The surface that this nanobody covers on its target, a DUF4258 domain-containing protein, takes in the end of a helix, the loop that follows it, several strands and the nearby N-terminus. All structures and binding effects described here are predictions, and none comes from an experiment.

Target sequence: MQRVRVTRNARKHRVSKHRIVAAMRHCGVPVIQEDGSLYYQGRDTSGRLTEVVAVEADDGDLIITHAMPKEWKR

Starting nanobody: QVQLVETGGGLVQTGGSLRLSCKASGRSILGYAMGWFRQAPGKERDFVAKIGVTGRAITYADSVKGRFTISRDNASNMVYLLMNNLKPEDTAVYYCAAVHDLNVGSVRPEDWEYWGQGTQVTVSS

In silico complex, binder last:
């Protein structure tokens, strides 16, 4: 089973690992960014839209480098 | 509701090569880890190879390491298995499989969500 690992920088917006995983599960198709990272946007367990950035490690783990609730705009 | 269809199987002599293809439809494979499994008659479905969503996390069964290469082309929604230096022991039905990327890392067939119908590979002496 793949593991999700959350970096210290990713914790600065205080989004728990549980909420991060929920947002990733609720994201439709993630985006592979120019630097090779994965960008997710999905609703967490409370329904709040959350963006997550991950790097896929060589062992298949997803290393979360950024996680932040998004403000809803129009 | 990913549909997977394998092609490229056939009969090949020992030492030969084949490239299997797996075309996905219904959804992009951009959220999925992809894998190949195989099943010989009377045996359980065995892990062959898996590849993570970005193509970085690649794992092979020990029995195929150095001979087989898994790859993916996310733009064309395709997964491949290049099989070199084939042996009679490689004779099996080969299956393409997919699982959401949060579940990558399993060699167990029961942890995979979507499966193709399989393509026969037969390696003769």
């Amino acid at each position: 089973m793949q593991r999700v690992r959350v970096t210290r920088n990713a914790r600065k917006h205080r989004v728990s690992k549980h909420r991060i995983v929920a947002a990733m599960r609720h994201c439709g198709v993630p985006v592979i960014q120019e630097d090779g990272s994965l960008y997710y946007q999905g609703r967490d367990t409370s329904g709040r839209l959350t963006e997550v950035v991950a790097v896929e490690a060589d062992d298949g783990d997803l290393i979360i480098t950024h996680a932040m609730p998004k403000e809803w705009k129009r | 509701q990913v549909q997977l269809v394998e092609t490229g199987g056939g009969l090949v002599q020992t030492g030969g090569s084949l490239r299997l293809s797996c075309k996905a439809s219904g959804r992009s494979i951009l959220g999925y880890a992809m894998g190949w499994f195989r099943q010989a008659p009377g045996k359980e479905r065995d892990f062959v190879a898996k590849i993570g969503v970005t193509g970085r996390a690649i794992t092979y069964a020990d029995s195929v390491k150095g001979r087989f290469t898994i790859s993916r082309d996310n733009a064309s929604n395709m997964v491949y298995l290049l099989m070199n230096n084939l042996k009679p022991e490689d004779t099996a039905v080969y299956y393409c499989a997919a699982v959401h990327d949060l579940n990558v890392g399993s060699v167990r067939p029961e942890d995979w969500e979507y499966w193709g119908q399989g393509t026969q590979v037969t390696v003769s002496s």

Residues are numbered sequentially along each chain, without an antibody numbering scheme. At the start, the binder's CDR1 loop rests on target Val29 and Ile32, and CDR2 meets target Leu38 and Glu56. CDR3 reaches target Gln2, Met24, Arg25 and Tyr40. Every mutation is made in the binder, and each mutant is compared with the current lead, initially the starting nanobody.

## Mutant 1

Ser28 to Asp in CDR1 is combined with Leu102 to Ser in CDR3, and the predicted effect is strongly negative. Ser28 has no stable contact beforehand, whereas Leu102 lies against target Met24 and Arg25 and shares a backbone hydrogen bond with target Gln2. The mutant cannot be placed reliably. Losing leucine's nonpolar bulk is a plausible cause, but the two mutations cannot be judged separately.

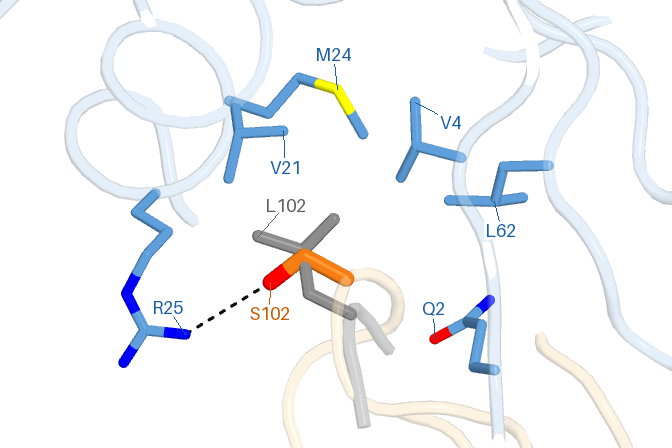
Leu102 to Ser near target Val21, Met24 and Arg25, with the old side chain gray, the new one orange and target residues blue. Here and below, any dashes link polar atoms that lie close in one sampled model; the text goes by what most predictions agree on, which may be fewer bonds.

## Mutant 2

Gly31 to Met, in CDR1, is expected to enhance affinity. Glycine only grazes target Pro30, while methionine lies along target Gly28 and Val29, and binder Ser28 now meets that valine too. A flexible, nonpolar side chain probably covers loop surface that glycine leaves bare. This mutant becomes the current lead.

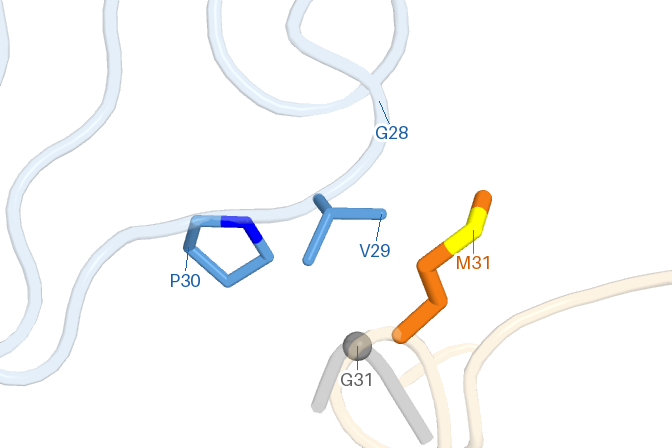
Gly31 to Met beside target Gly28, Val29 and Pro30.

## Mutant 3

The calculation strongly disfavors Leu30 to Tyr in CDR1. Leucine nestles against target Val29 and Ile32, but with tyrosine no dependable binding arrangement emerges. The rigid ring and its hydroxyl may fit this aliphatic patch poorly.

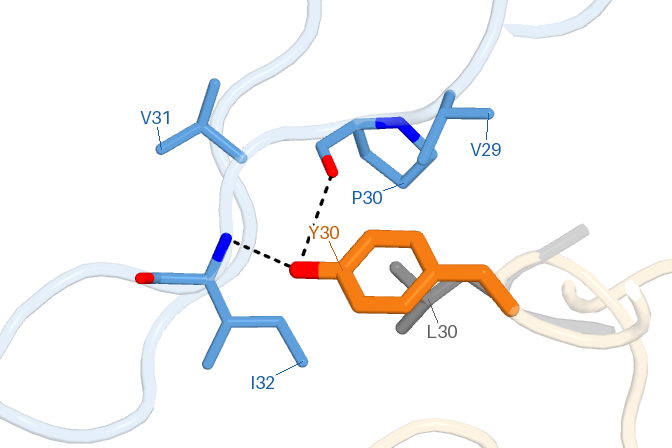
Leu30 to Tyr near target Val29, Pro30 and Ile32.

## Mutant 4

For Asn103 to Tyr, in CDR3, the predicted effect is about neutral. Both residues touch target Met1, and tyrosine adds a hydrogen bond to target Arg25. An exposed hydrogen bond competes with water, which may be why it earns so little. The current lead keeps asparagine.

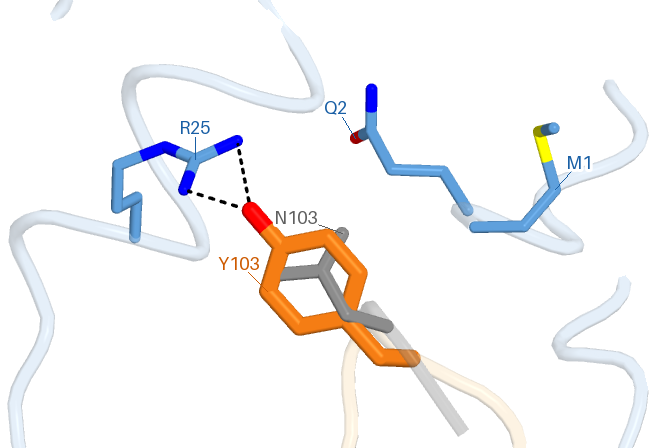
Asn103 to Tyr with target Met1, Gln2 and Arg25.

## Mutant 5

Ser28 to Ile, in CDR1, is expected to reduce affinity. Serine sits against target Val29, yet isoleucine finds no lasting contact, and binder Leu30 loses touch with target Ile32. The branched side chain may shift the loop, offsetting any benefit of being hydrophobic.

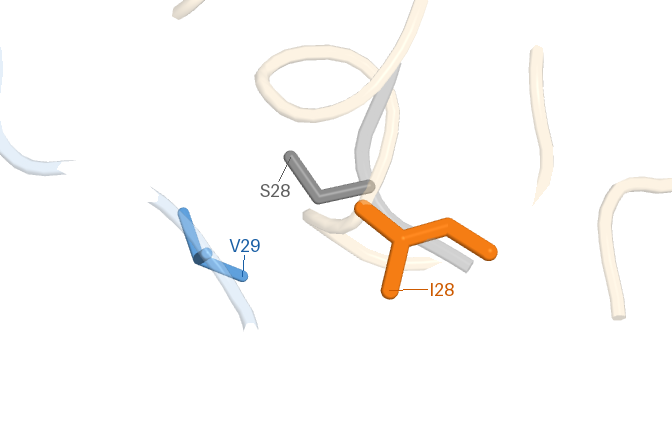
Ser28 to Ile near target Val29.

## Mutant 6

Met31 to Asn, in CDR1, is disfavored by the calculation. Methionine's contact with target Gly28 and Val29 gives way to a hydrogen bond with the Gly28 backbone. The short polar side chain apparently cannot make up for the lost nonpolar coverage.

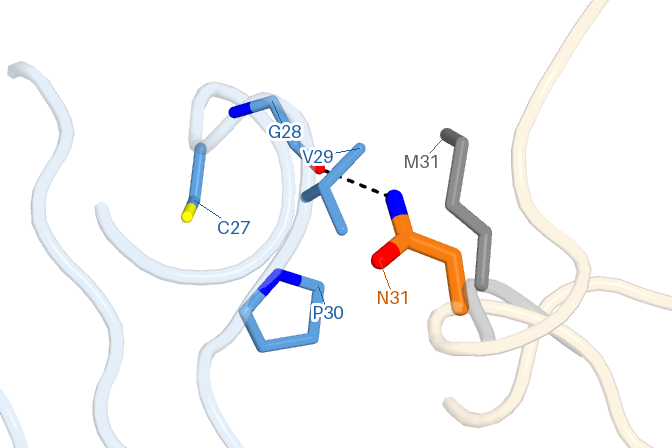
Met31 to Asn beside target Cys27, Gly28, Val29 and Pro30.

## Mutant 7

With Ile58 to Pro in CDR2, the predicted effect is negative. Isoleucine only brushes target Asp58, and proline has no regular partner, so contacts explain little. Proline restricts the backbone and lacks an amide hydrogen, which could disturb the shape of CDR2.

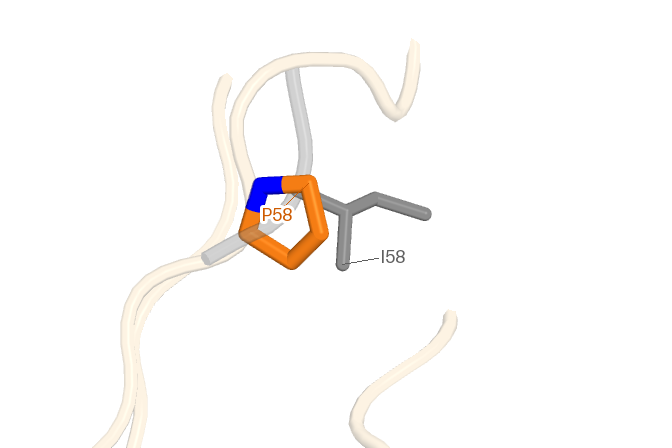
Ile58 to Pro, with no target residue close enough to be drawn.

## Mutant 8

Asn103 to Asp, in CDR3, is favored by the calculation. Asparagine rests on target Met1, whereas aspartate forms a salt bridge with target Arg25. The two side chains are nearly the same size, and tyrosine's uncharged hydrogen bond to this arginine brought no clear gain, so charge is the likely advantage. Asp103 joins Met31 in the current lead.

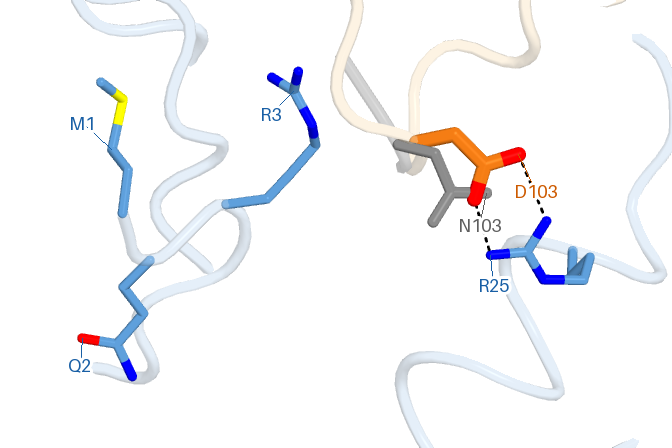
Asn103 to Asp with target Met1, Arg3 and Arg25.

## Mutant 9

Leu30 to Tyr, now tried with Asp103 present, is expected to reduce affinity sharply. Once more, leucine's fit against target Val29 and Ile32 is replaced by a complex too uncertain to interpret. The change in CDR3 does not rescue this CDR1 mutation.

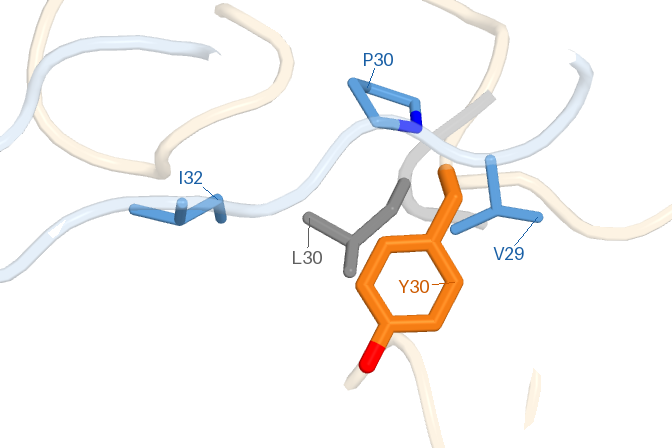
Leu30 to Tyr beside target Val29, Pro30 and Ile32.

## Mutant 10

Asp101 to Asn, in CDR3, has a positive predicted effect. Either residue hydrogen-bonds to target Tyr40, and elsewhere binder Ala57 settles against target Glu56. A neutral amide may be cheaper to withdraw from water than a carboxylate, though the contacts do not establish the reason. Asn101 is carried forward.

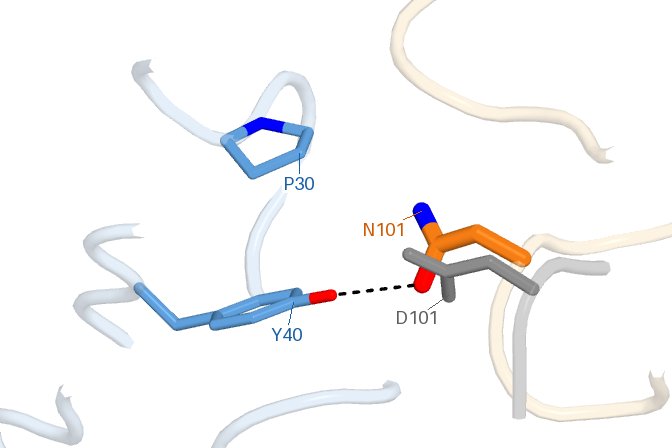
Asp101 to Asn near target Pro30 and Tyr40.

## Mutant 11

The calculation disfavors Leu102 to Asp in CDR3. Leucine's packing against target Met24 and Arg25 is traded for contact with target Val21 and a salt bridge to Arg25. CDR1 also rearranges. Binder Leu30 and Met31 gain target Pro30, and Met31 reaches Arg25, but binder Ser28 and Leu30 lose target Val29, and Met31 loses target Gly28. Although aspartate suits neighboring position 103, this position seems to need nonpolar bulk.

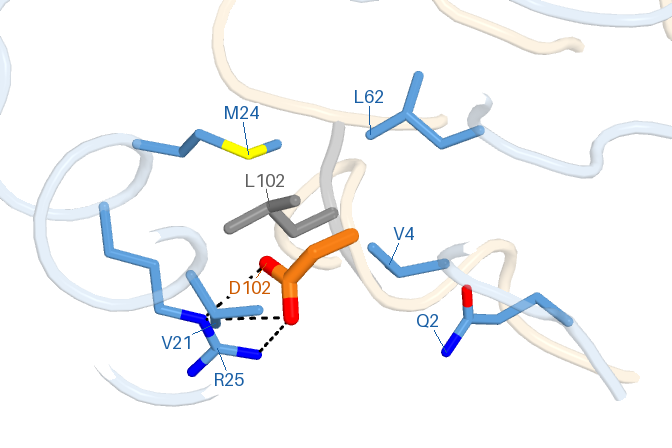
Leu102 to Asp among target Val21, Met24, Arg25 and Leu62.

## Mutant 12

For Leu30 to Phe in CDR1, the predicted effect is strongly negative. Phenylalanine keeps leucine's partners, target Val29 and Ile32, and adds target Pro30 and Leu38, while binder His100 meets target Arg25. However, binder Ser28 leaves Val29, and binder Arg56 loses its hydrogen bond to the target Glu56 backbone. Since phenylalanine and tyrosine both fare badly, the ring itself is the likely problem, perhaps because it displaces neighboring residues.

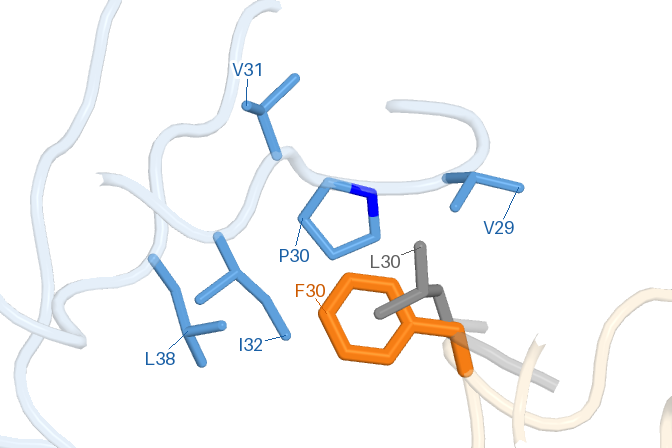
Leu30 to Phe with target Val29, Pro30, Ile32 and Leu38.

## Mutant 13

Val104 to Glu and Gly105 to Lys, made together in CDR3, are expected to enhance affinity. Valine only skims target Gly60, and glycine, glutamate and lysine have no persistent target contact. Binder Ala57 even loses its packing on target Glu56, and binder Asn101 its hydrogen bond to target Tyr40. The contacts do not explain the gain, and neither mutation can be credited alone. Both enter the current lead.

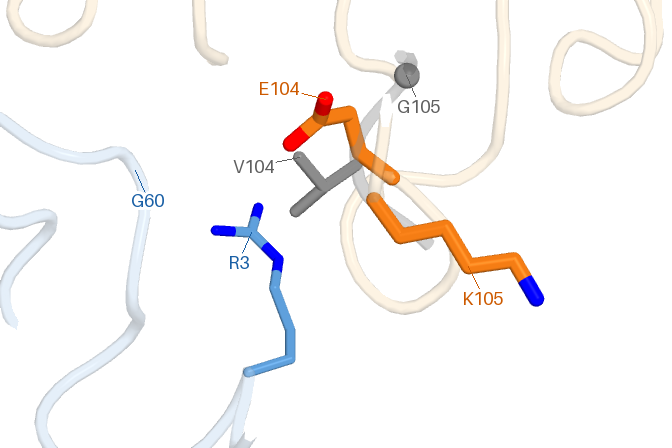
Val104 to Glu and Gly105 to Lys, with target Arg3 and Gly60.

## Mutant 14

Ala57 to Pro, in CDR2, is strongly disfavored by the calculation. Alanine lightly touches the target stretch from Glu56 to Gly60, and with proline the binder has no trustworthy placement. As at binder position 58, proline may distort CDR2, the loop that hydrogen-bonds to target Glu56.

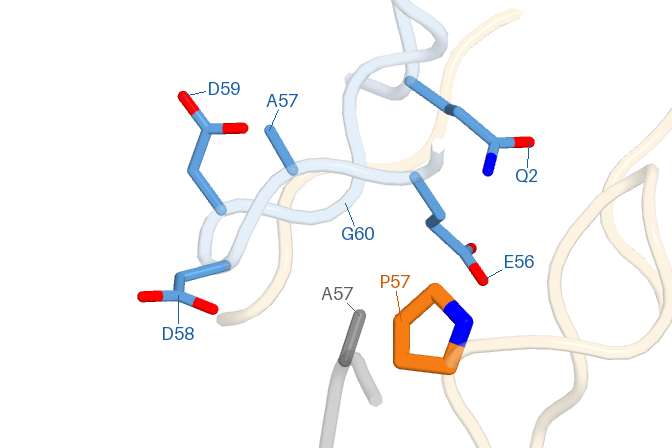
Ala57 to Pro beside target Gln2 and the stretch from Glu56 to Gly60.

## Mutant 15

Asp103 to Arg, in CDR3, is expected to reduce affinity. The salt bridge to target Arg25 disappears, leaving only glancing contact with target Met1 and Arg3. At this position the calculation thus prefers a negative side chain to the neutral and positive ones tried, as one would expect opposite an arginine.

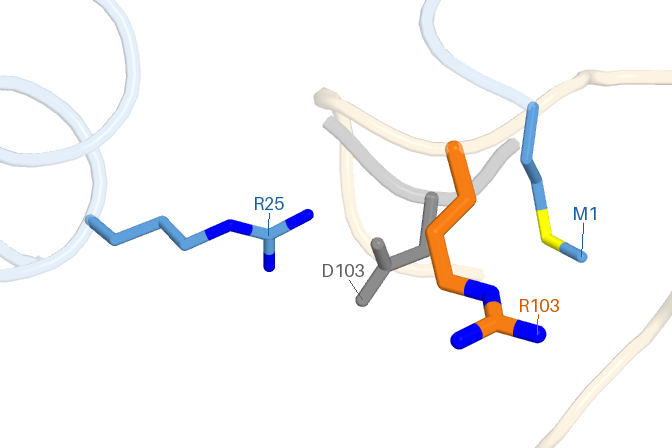
Asp103 to Arg near target Met1 and Arg25.

## Mutant 16

Met31 to Tyr, in CDR1, has a large negative predicted effect. Tyrosine retains contact with target Gly28 and Val29 and adds a hydrogen bond to the Val29 backbone. Binder Ala57 regains target Glu56, while binder Ser28 loses Val29. These changes hardly account for so large a drop, though a stiff ring may adapt to the loop less well than methionine.

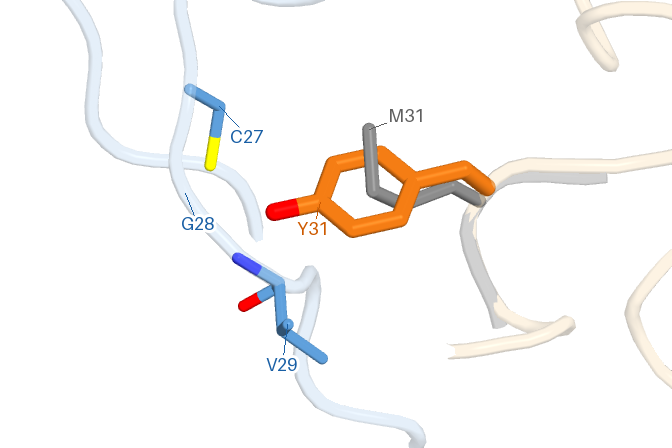
Met31 to Tyr beside target Cys27, Gly28 and Val29.

## Mutant 17

The calculation disfavors Gly52 to Ala in CDR2. Glycine is only marginally in contact with target Glu56, whereas alanine presses against it. The added methyl group may crowd a residue that needs room for its hydrogen bonds, although no lost bond is seen.

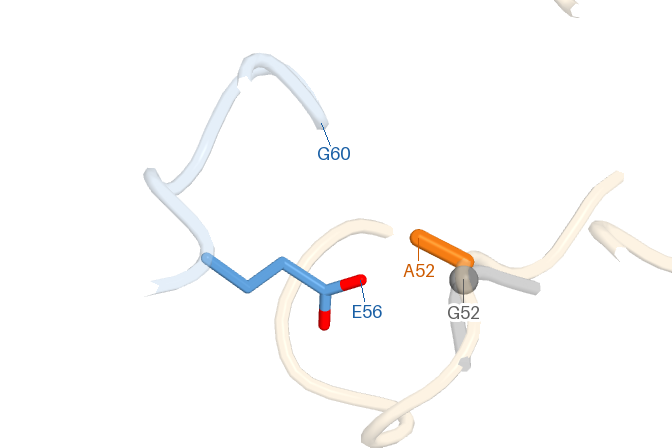
Gly52 to Ala near target Glu56 and Gly60.

## Mutant 18

Leu30 to Ile in CDR1, paired with Leu102 to Ser in CDR3, is expected to reduce affinity greatly. Beforehand, Leu30 covers target Val29, Pro30 and Ile32, and Leu102 covers target Met24 and Arg25. Afterward, no convincing complex is obtained. Ser102 also appears in the similarly poor mutant 1, which makes it a suspect, but neither mutation here is tested alone.

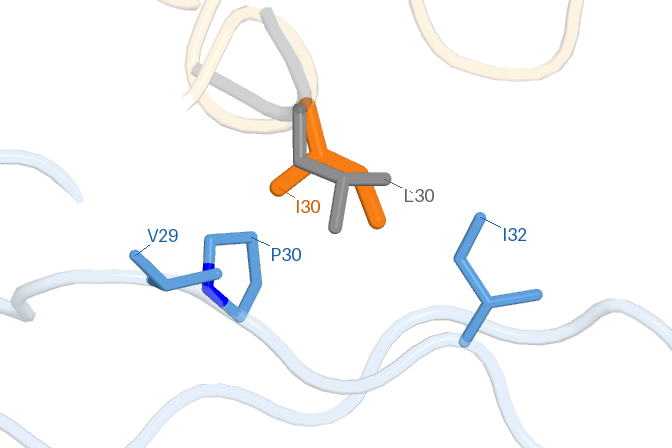
Leu30 to Ile with target Val29, Pro30 and Ile32.

## The design and its interface

The best design overall is mutant 13, which carries Gly31 to Met, Asp101 to Asn, Asn103 to Asp, Val104 to Glu and Gly105 to Lys. The calculation strongly favors it over the start and models its interface with confidence.

Final nanobody: QVQLVETGGGLVQTGGSLRLSCKASGRSILMYAMGWFRQAPGKERDFVAKIGVTGRAITYADSVKGRFTISRDNASNMVYLLMNNLKPEDTAVYYCAAVHNLDEKSVRPEDWEYWGQGTQVTVSS

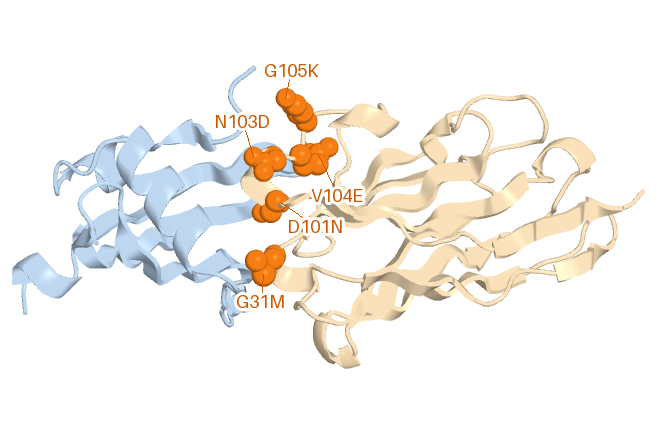
The whole final complex, with the target pale blue, the binder pale orange and the side chains that differ from the start as orange spheres.

On the target's nonpolar patch from Gly28 to Ile32, the predictions favor leucine at binder position 30 and flexible methionine at 31, with small Ser28 alongside. At the helix, they favor a division of labor, with binder Leu102 packing against target Met24 and Arg25 while binder Asp103 pairs with the arginine's charge. Asn101 and the Glu104 and Lys105 pair are also preferred in CDR3, for reasons the contacts leave open.

In CDR2, binder Val53, Thr54 and Arg56 hydrogen-bond to target Glu56. Thr54 also rests on target Leu38, and Arg56 forms a salt bridge with target Asp58. These three binder positions are never mutated, so their best side chains remain unknown.

The predictions argue against aromatic rings at binder positions 30 and 31, asparagine at 31, isoleucine at 28, aspartate and probably serine at 102, and a positive charge at 103. They also favor keeping Gly52 and leaving proline out of positions 57 and 58. An extra contact is not enough on this surface, where the calculation appears to reward side chains that match the local size and charge.